Nanobody variants against a heavy-metal-associated domain-containing protein

The target is a heavy-metal-associated domain-containing protein from Aeromonadales, or possibly one domain of it. The modelled site is largely helical, mixes charged and hydrophobic residues, and includes an acidic loop.

Target sequence: MKVRCDISGLDCPHCAAKLEGLLQKEFAGANLNFAMGSLVLDVNGDGDEEEIVAAAQKIADGFEDGISIELRD

Starting nanobody sequence: EVQLVESGGGLVQAGGSLRLSCAASGFTVNYTDMGWYRQAPGKQRVVVASIDPFGTTKYPDSVKGRFTISRDNAKNTVYLQMNSLKPEDTAVYYCAKLSGSEGLPIHWGQGTQVTVSS

Co-folded model of the target and the binder:
Amino acid sequence: MKVRCDISGLDCPHCAAKLEGLLQKEFAGANLNFAMGSLVLDVNGDGDEEEIVAAAQKIADGFEDGISIELRD
Amino acid sequence: EVQLVESGGGLVQAGGSLRLSCAASGFTVNYTDMGWYRQAPGKQRVVVASIDPFGTTKYPDSVKGRFTISRDNAKNTVYLQMNSLKPEDTAVYYCAKLSGSEGLPIHWGQGTQVTVSS
């Protein structure tokens, strides 16, 4: 399943690439578009999208202060 | 709220060992660049170890081979194993949460005193 999110609080494309790498460590896939402020997470099977976003937020909080990830419908 | 609490400091004889602990709350150490710093009286605070989320560690030459940073993700805790201690290792040791973007400290613990007697 794919979970589409908005992401804010990143300062540069390099920082975004580092966070994308961390997310790819924990999810089946992650695609972070810094310019669009978008994040797509690939998760195996079915799941609660809000829980998946919360897991991504926890990773972002470890990476840097002030990053916000929110579910996009 | 981010909190870092160091422990395990004390007095040790030269050639001895100590293990410092840094209990973290408000974030997950597994996803975080973490570092140990030390500050001798009248000196600047300097890095002595760092670890990134991928397990990559870095040390300055002054401690390389003697100090080892590690983490226990289940306890959300970072460690500094210090072996072959020298009097010049005497300092207050600080745990730090590092910026993932810049690798610079953004949160500090209170510090723990390490004193190495000759």
């Amino acid at each position: 399943m794919k979970v589409r999110c908005d992401i804010s609080g990143l300062d540069c494309p390099h920082c975004a690439a580092k966070l994308e790498g961390l997310l790819q460590k924990e999810f089946a896939g992650a695609n972070l578009n810094f310019a669009m402020g978008s994040l797509v997470l690939d998760v195996n099977g079915d799941g609660d999208e809000e829980e998946i976003v919360a897991a991504a937020q926890k990773i972002a909080d470890g990476f840097e202060d002030g990053i916000s990830i929110e579910l996009r419908d | 709220e981010v909190q870092l609490v160091e422990s395990g400091g004390g007095l040790v004889q030269a050639g001895g060992s100590l293990r410092l602990s840094c209990a973290a709350s408000g974030f997950t150490v597994n996803y975080t660049d973490m570092g140990w710093y030390r500050q001798a009286p009248g000196k600047q605070r300097v890095v002595v170890a760092s670890i990134d989320p991928f397990g990559t560690t870095k040390y300055p030459d002054s401690v390389k081979g003697r100090f080892t940073i590690s983490r226990d993700n289940a306890k959300n805790t970072v460690y500094l194993q210090m072996n072959s201690l020298k009097p010049e290792d005497t300092a207050v040791y600080y745990c730090a949460k590092l910026s993932g973007s810049e690798g610079l400290p953004i949160h500090w613990g209170q510090g723990t005193q390490v004193t190495v007697s000759s």

All structures, and all verdicts on whether a change helps, harms or preserves binding, are computed rather than measured. Numbering is sequential along each chain and follows no antibody scheme. Each round alters the incumbent, the best nanobody so far.

Round 1 changes Thr32 to Val in CDR1 and Gly100 to Tyr in CDR3. By the model's reckoning, the variant is a weaker binder than the starting design. Neither is placed reliably on the target, so contacts cannot explain the difference.

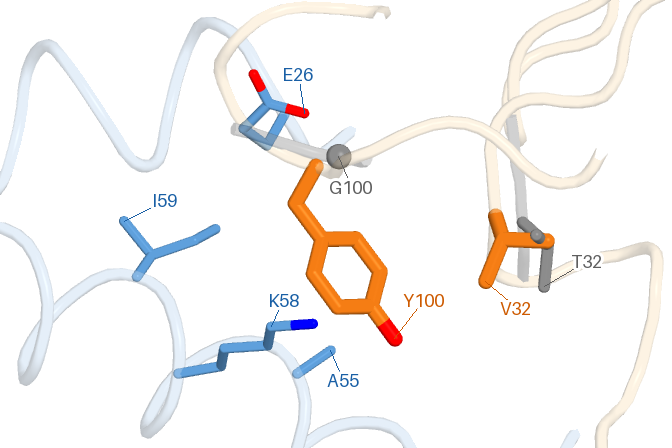
Thr32 to Val and Gly100 to Tyr near target Glu26, Lys58 and Ile59, with old side chains (gray) overlaid on the new pose, new ones orange and target residues blue. Each close-up shows one of several predicted models, with close polar atoms joined by dashes; the text goes by what most predictions agree on, which may be fewer bonds.

Round 2 changes Tyr31 to Trp in CDR1 and Lys97 to Asn in CDR3. Assessed for target binding, the variant is predicted to bind less strongly than the incumbent. It enlarges a ring and removes a charge, but its placement is too uncertain to interpret.

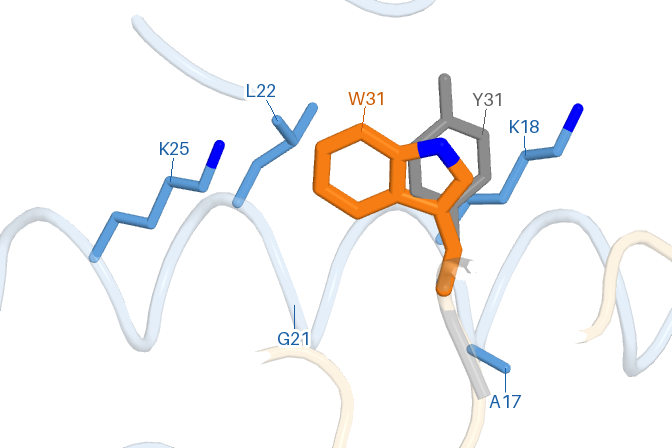
Tyr31 to Trp near target Lys18, Leu22 and Lys25, with the old binder overlaid on the new pose.

In round 3, with Asn30 to Arg in CDR1 and Lys58 to Asn in CDR2, the predicted hold on the target tightens. A credible pose emerges in which Arg30 forms a salt bridge with target Glu26, while binder Asn58 makes no lasting contact. The charge pair is a plausible cause, although neither replacement is tested alone. Both are carried forward.

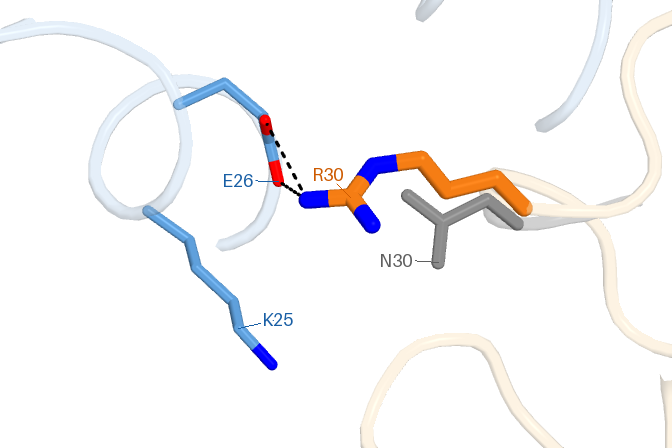
Asn30 to Arg beside target Lys25 and Glu26.

Round 4 sets Ser99 to Arg and His107 to Gln, both in CDR3, against the new incumbent: the variant is predicted to bind far more weakly. Ser99 and His107 hydrogen-bond to target Glu64 and Asp65, respectively, whereas the variant has no dependable pose. Arginine complements this acidic loop in charge but may be too long to fit.

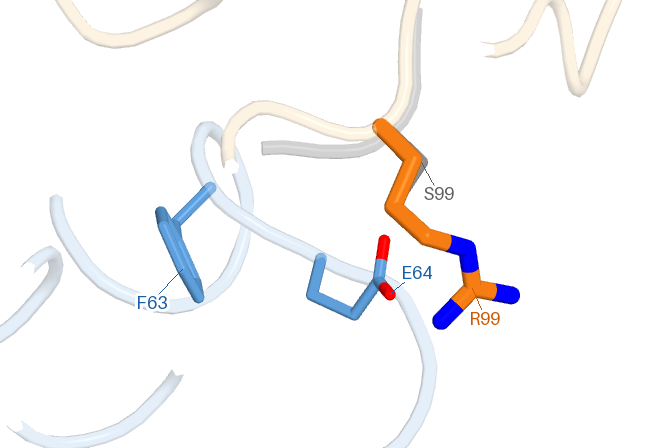
Ser99 to Arg, overlaid on the earlier pose, near target Phe63 and Glu64.

If Gly55 to Asp in CDR2 and Ser101 to Pro in CDR3 are introduced, as in round 5, binding is expected to weaken greatly. Gly55 has no steady partner, but Ser101 rests against target Cys15 and hydrogen-bonds to target Glu64. Proline removes the hydroxyl and constrains the backbone, which may explain why the pose becomes uncertain.

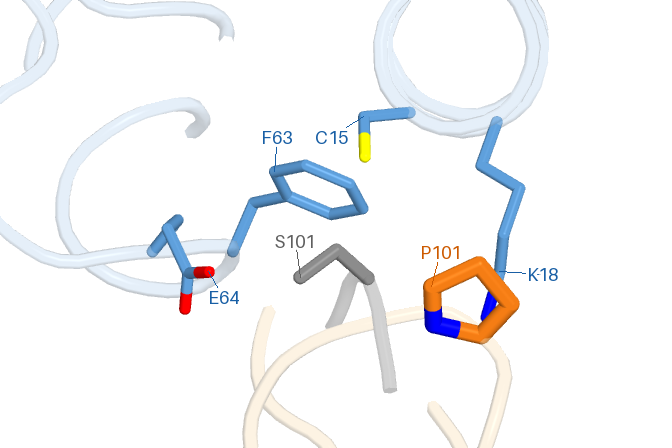
Ser101 to Pro, overlaid on the earlier pose, near target Cys15, Lys18 and Glu64.

The round 6 mutant carries Pro53 to Leu in CDR2 and Gly100 to Met; predicted binding is sharply diminished. Pro53 lies against target Leu22, and the Gly100 backbone hydrogen-bonds to target Lys18 and the backbone of target Phe63. The variant cannot be placed reliably, perhaps because so close an approach leaves little room for a side chain at position 100.

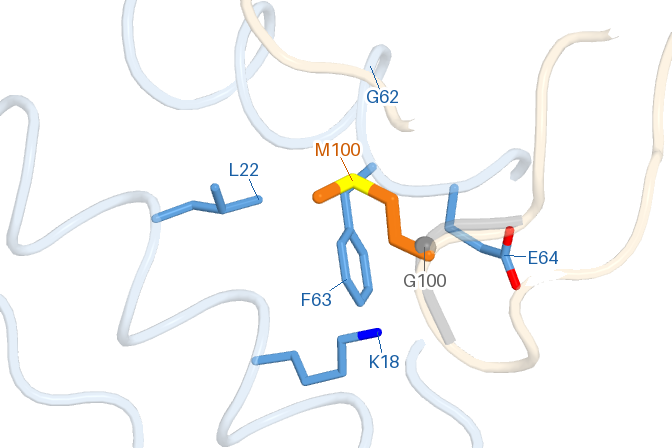
Gly100 to Met, overlaid on the earlier pose, near target Lys18 and Phe63.

Round 7 changes Phe54 to Tyr in CDR2 and Gly100 to His. The model rates this a far weaker binder than the incumbent. Phe54 ordinarily leans on target Leu22 and Lys25, but the variant has no clear pose. Crowding at position 100 is again possible, as is a poorly accommodated tyrosine hydroxyl.

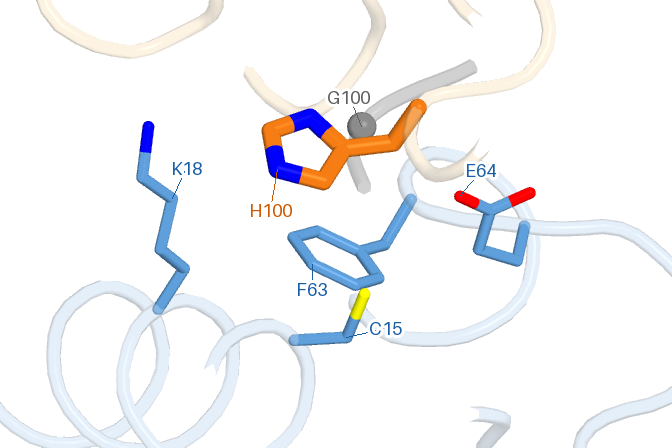
Gly100 to His near target Cys15, Lys18, Phe63 and Glu64.

Round 8 assesses Thr32 to Leu with Pro53 to Tyr; the variant is predicted to bind much less strongly. Thr32 sits against target Gly62 and hydrogen-bonds to its backbone, a bond that a leucine side chain cannot make. Both replacements add bulk at existing contacts, which may account for the loss of a defined pose.

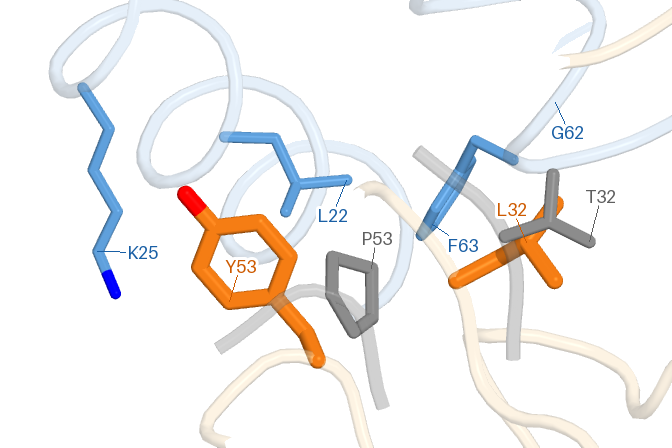
Thr32 to Leu and Pro53 to Tyr near target Leu22, Lys25, Gly62 and Phe63.

In round 9, with Thr28 to Asn and Tyr31 to Trp in CDR1, the modelled hold loosens. Thr28 grazes target Lys58 and Gly62, while Tyr31 nestles against target Glu26, Lys58 and Ile59. The variant's placement is uncertain, and neither replacement can be singled out.

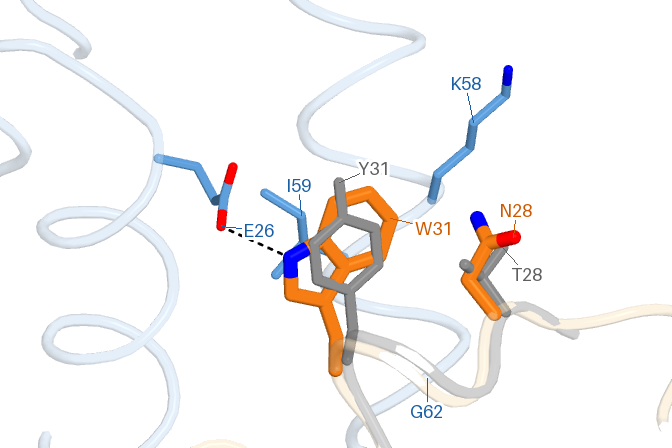
Thr28 to Asn and Tyr31 to Trp near target Glu26, Lys58, Ile59 and Gly62.

Round 10 compares Thr57 to Ile in CDR2 plus Ile106 to Lys in CDR3 with the incumbent: the variant is predicted to bind far more tightly. Position 57 has no stable contact before or after. Ile106 brushes target Glu64 and Asp65, and Lys106 brushes only the latter, so direct contacts do not explain the gain. Longer-range attraction between lysine and the acidic loop may contribute. Both replacements are kept.

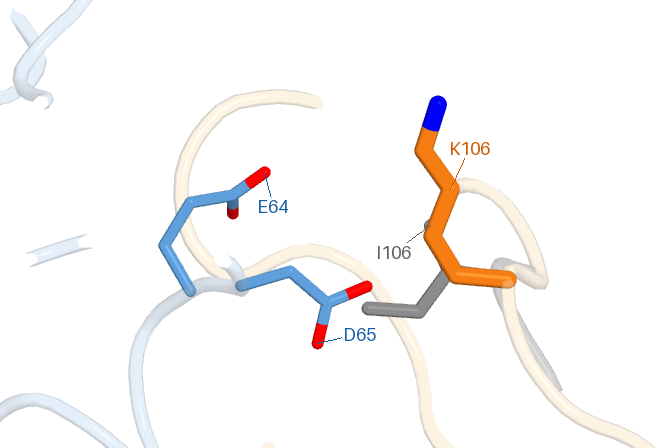
Ile106 to Lys near target Glu64 and Asp65.

If Pro53 to Leu and Ser101 to Ala are introduced, as in round 11, binding is expected to fall steeply. In this incumbent, Ser101 touches target Cys15 and hydrogen-bonds to target Glu64 and, through its backbone, target Lys18. The variant lacks a trustworthy pose, possibly owing to the missing hydroxyl, the extra bulk beside target Leu22, or both.

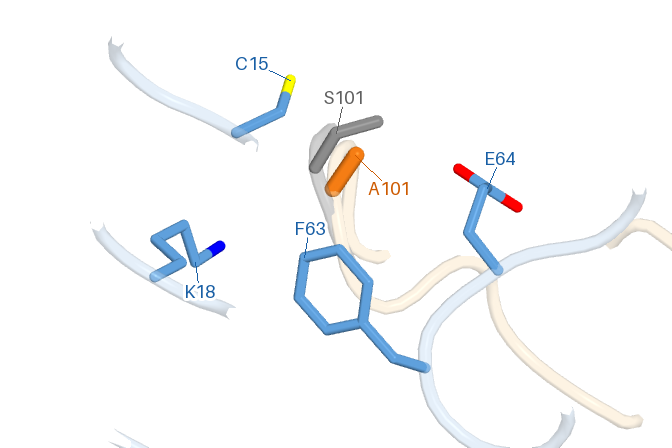
Ser101 to Ala near target Cys15, Lys18, Phe63 and Glu64.

The round 12 mutant carries Arg30 to Lys in CDR1 and Glu102 to Thr in CDR3; predicted binding is enhanced. Lys30 preserves the salt bridge with target Glu26, and neither residue at position 102 makes a persistent contact. Removing a negative charge from CDR3 may ease repulsion from the acidic loop, though the contacts do not establish this. The variant becomes the incumbent.

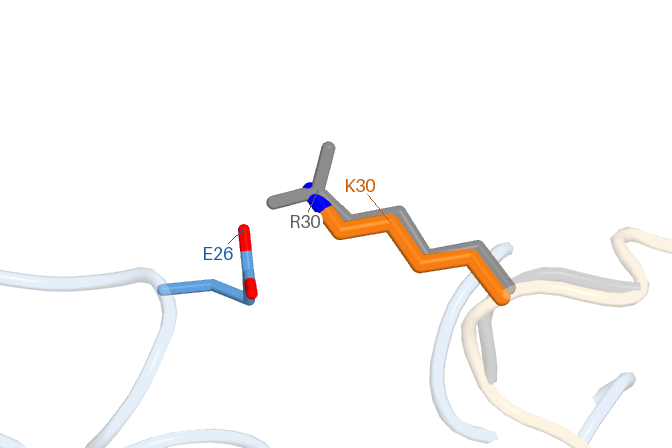
Arg30 to Lys beside target Glu26.

Round 13 changes Thr28 to Glu and Tyr31 to Trp. By the model's estimate, the variant is about as good a binder as the incumbent, which is retained. Thr28 rests on target Lys58, whereas Glu28 only skims it. Trp31 keeps contact with target Glu26 and Ile59 but trades target Lys58 for Lys25, and the Lys30 salt bridge is lost. The broader ring may offset these losses.

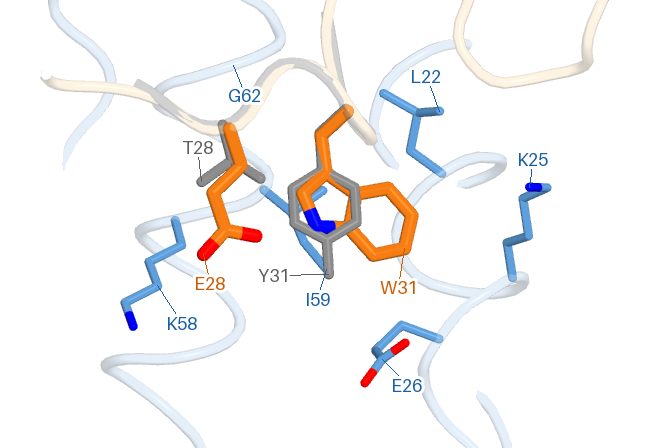
Thr28 to Glu and Tyr31 to Trp near target Lys25, Glu26, Lys58 and Ile59.

Round 14 assesses Ser99 to Pro with Lys106 to Arg; computed binding is much weaker than the incumbent's. Pro99 loses the serine's hydrogen bond and only grazes target Phe63 and Glu64, while Arg106 gives up the lysine's faint contacts with the acidic loop. The Gly100 and Ser101 backbones gain hydrogen bonds to target Glu64, but Gly100 loses its bond to target Lys18 and Ser101 leaves target Cys15. CDR3 appears to settle into a less favorable arrangement.

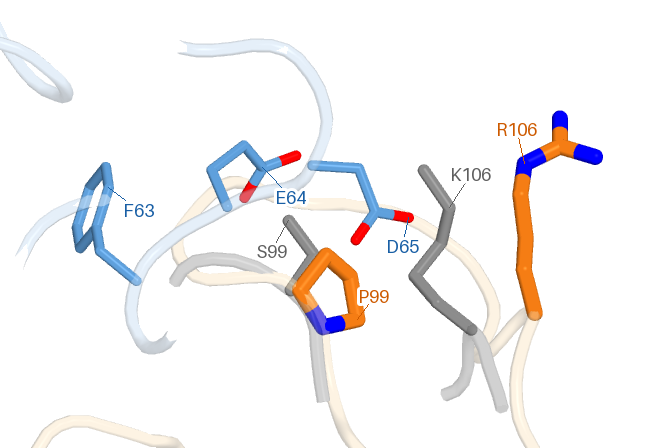
Ser99 to Pro and Lys106 to Arg near target Phe63, Glu64 and Asp65.

In round 15, with Lys97 to Thr and Lys106 to Ile, the predicted hold loosens greatly. Lys97 forms a salt bridge with target Asp65 and a hydrogen bond to the backbone of target Asp61, probably beyond threonine's reach. Two positive charges disappear from beside the acidic loop, and no reliable pose remains.

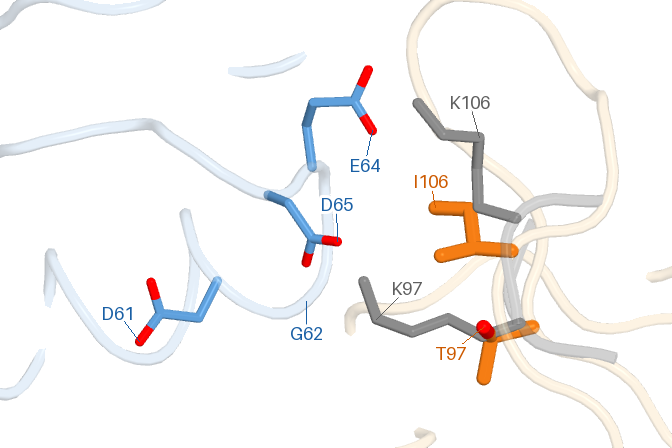
Lys97 to Thr and Lys106 to Ile near target Asp61, Glu64 and Asp65.

Round 16 sets Thr32 to Tyr and Gly100 to Ile against the incumbent: the variant is modelled as binding far more weakly. The original residues hydrogen-bond to the target backbone at Gly62 and Phe63. Larger side chains probably obstruct this approach, consistent with the variant's unresolved placement.

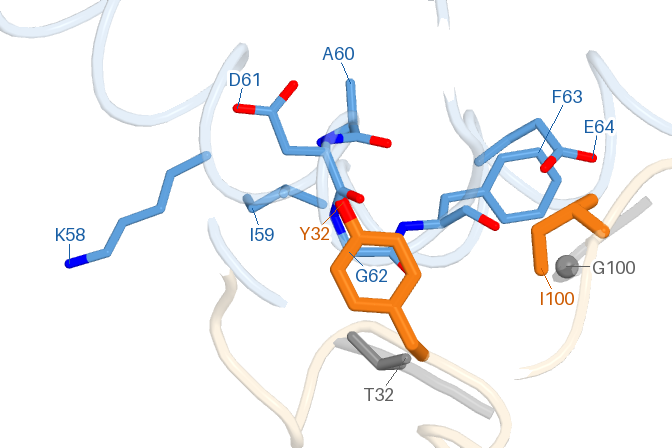
Thr32 to Tyr and Gly100 to Ile, overlaid on the earlier pose, near target Asp61, Gly62 and Phe63.

If Lys30 to Gln and Ser101 to Trp are introduced, as in round 17, binding is expected to weaken severely. Neutral Gln30 loses the salt bridge and scarcely reaches target Glu26. Trp101 spreads over target Leu10, Asp11, Cys15, Phe63 and Glu64 but lacks the serine's hydrogen bond to the last. Lys106 gains salt bridges with target Glu64 and Asp65, yet the added contacts apparently fail to compensate.

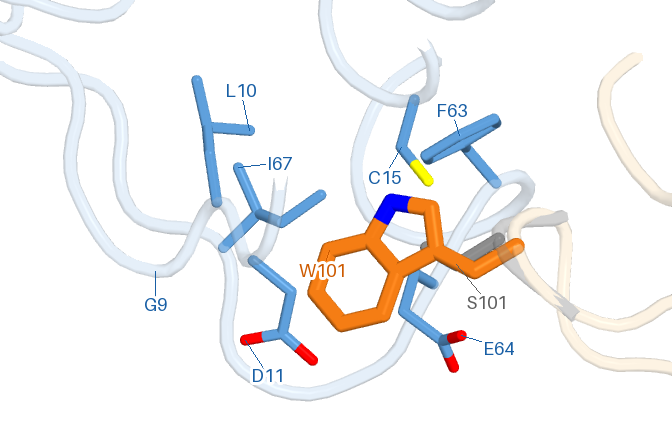
Ser101 to Trp near target Leu10, Asp11, Cys15, Phe63 and Glu64.

The best design overall is the round 12 variant, which has a confidently modelled interface and is predicted to bind far better than the start. It differs from the start by Asn30 to Lys, Thr57 to Ile, Lys58 to Asn, Glu102 to Thr and Ile106 to Lys.

Final nanobody sequence: EVQLVESGGGLVQAGGSLRLSCAASGFTVKYTDMGWYRQAPGKQRVVVASIDPFGTINYPDSVKGRFTISRDNAKNTVYLQMNSLKPEDTAVYYCAKLSGSTGLPKHWGQGTQVTVSS

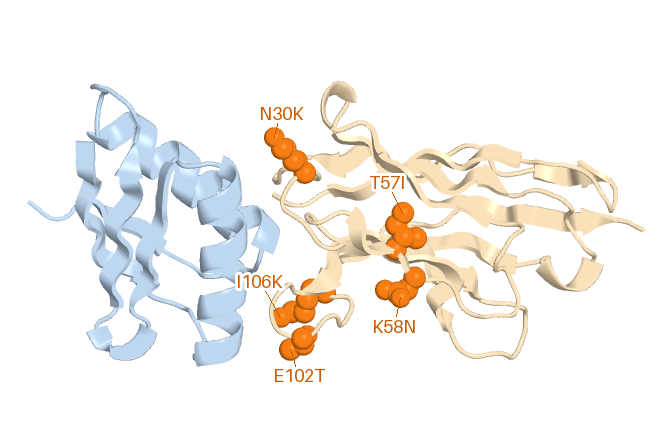
The final complex, with the target pale blue, the binder pale orange and side chains that differ from the start as orange spheres.

The predictions favor a binder that meets the target's Asp61 to Asp65 stretch with small residues and hydrogen-bonding groups: Thr32, Ser99, Gly100 and Ser101, supported by Lys97 and His107. Nonpolar contact comes from compact Pro53 and aromatic Phe54 around target Leu22, and from an aromatic residue at position 31 over target Ile59, where tryptophan shows no advantage over tyrosine. The preferred designs also place lysine or arginine at position 30, opposite target Glu26, and carry lysine at 106 and a neutral residue at 102.

Because the replacements come in pairs, these individual preferences remain inferences. Taken together, the predictions argue against added bulk at binder positions 32, 53 and 100, replacing either serine at 99 and 101, and stripping positive charge from CDR3 where it faces the acidic loop.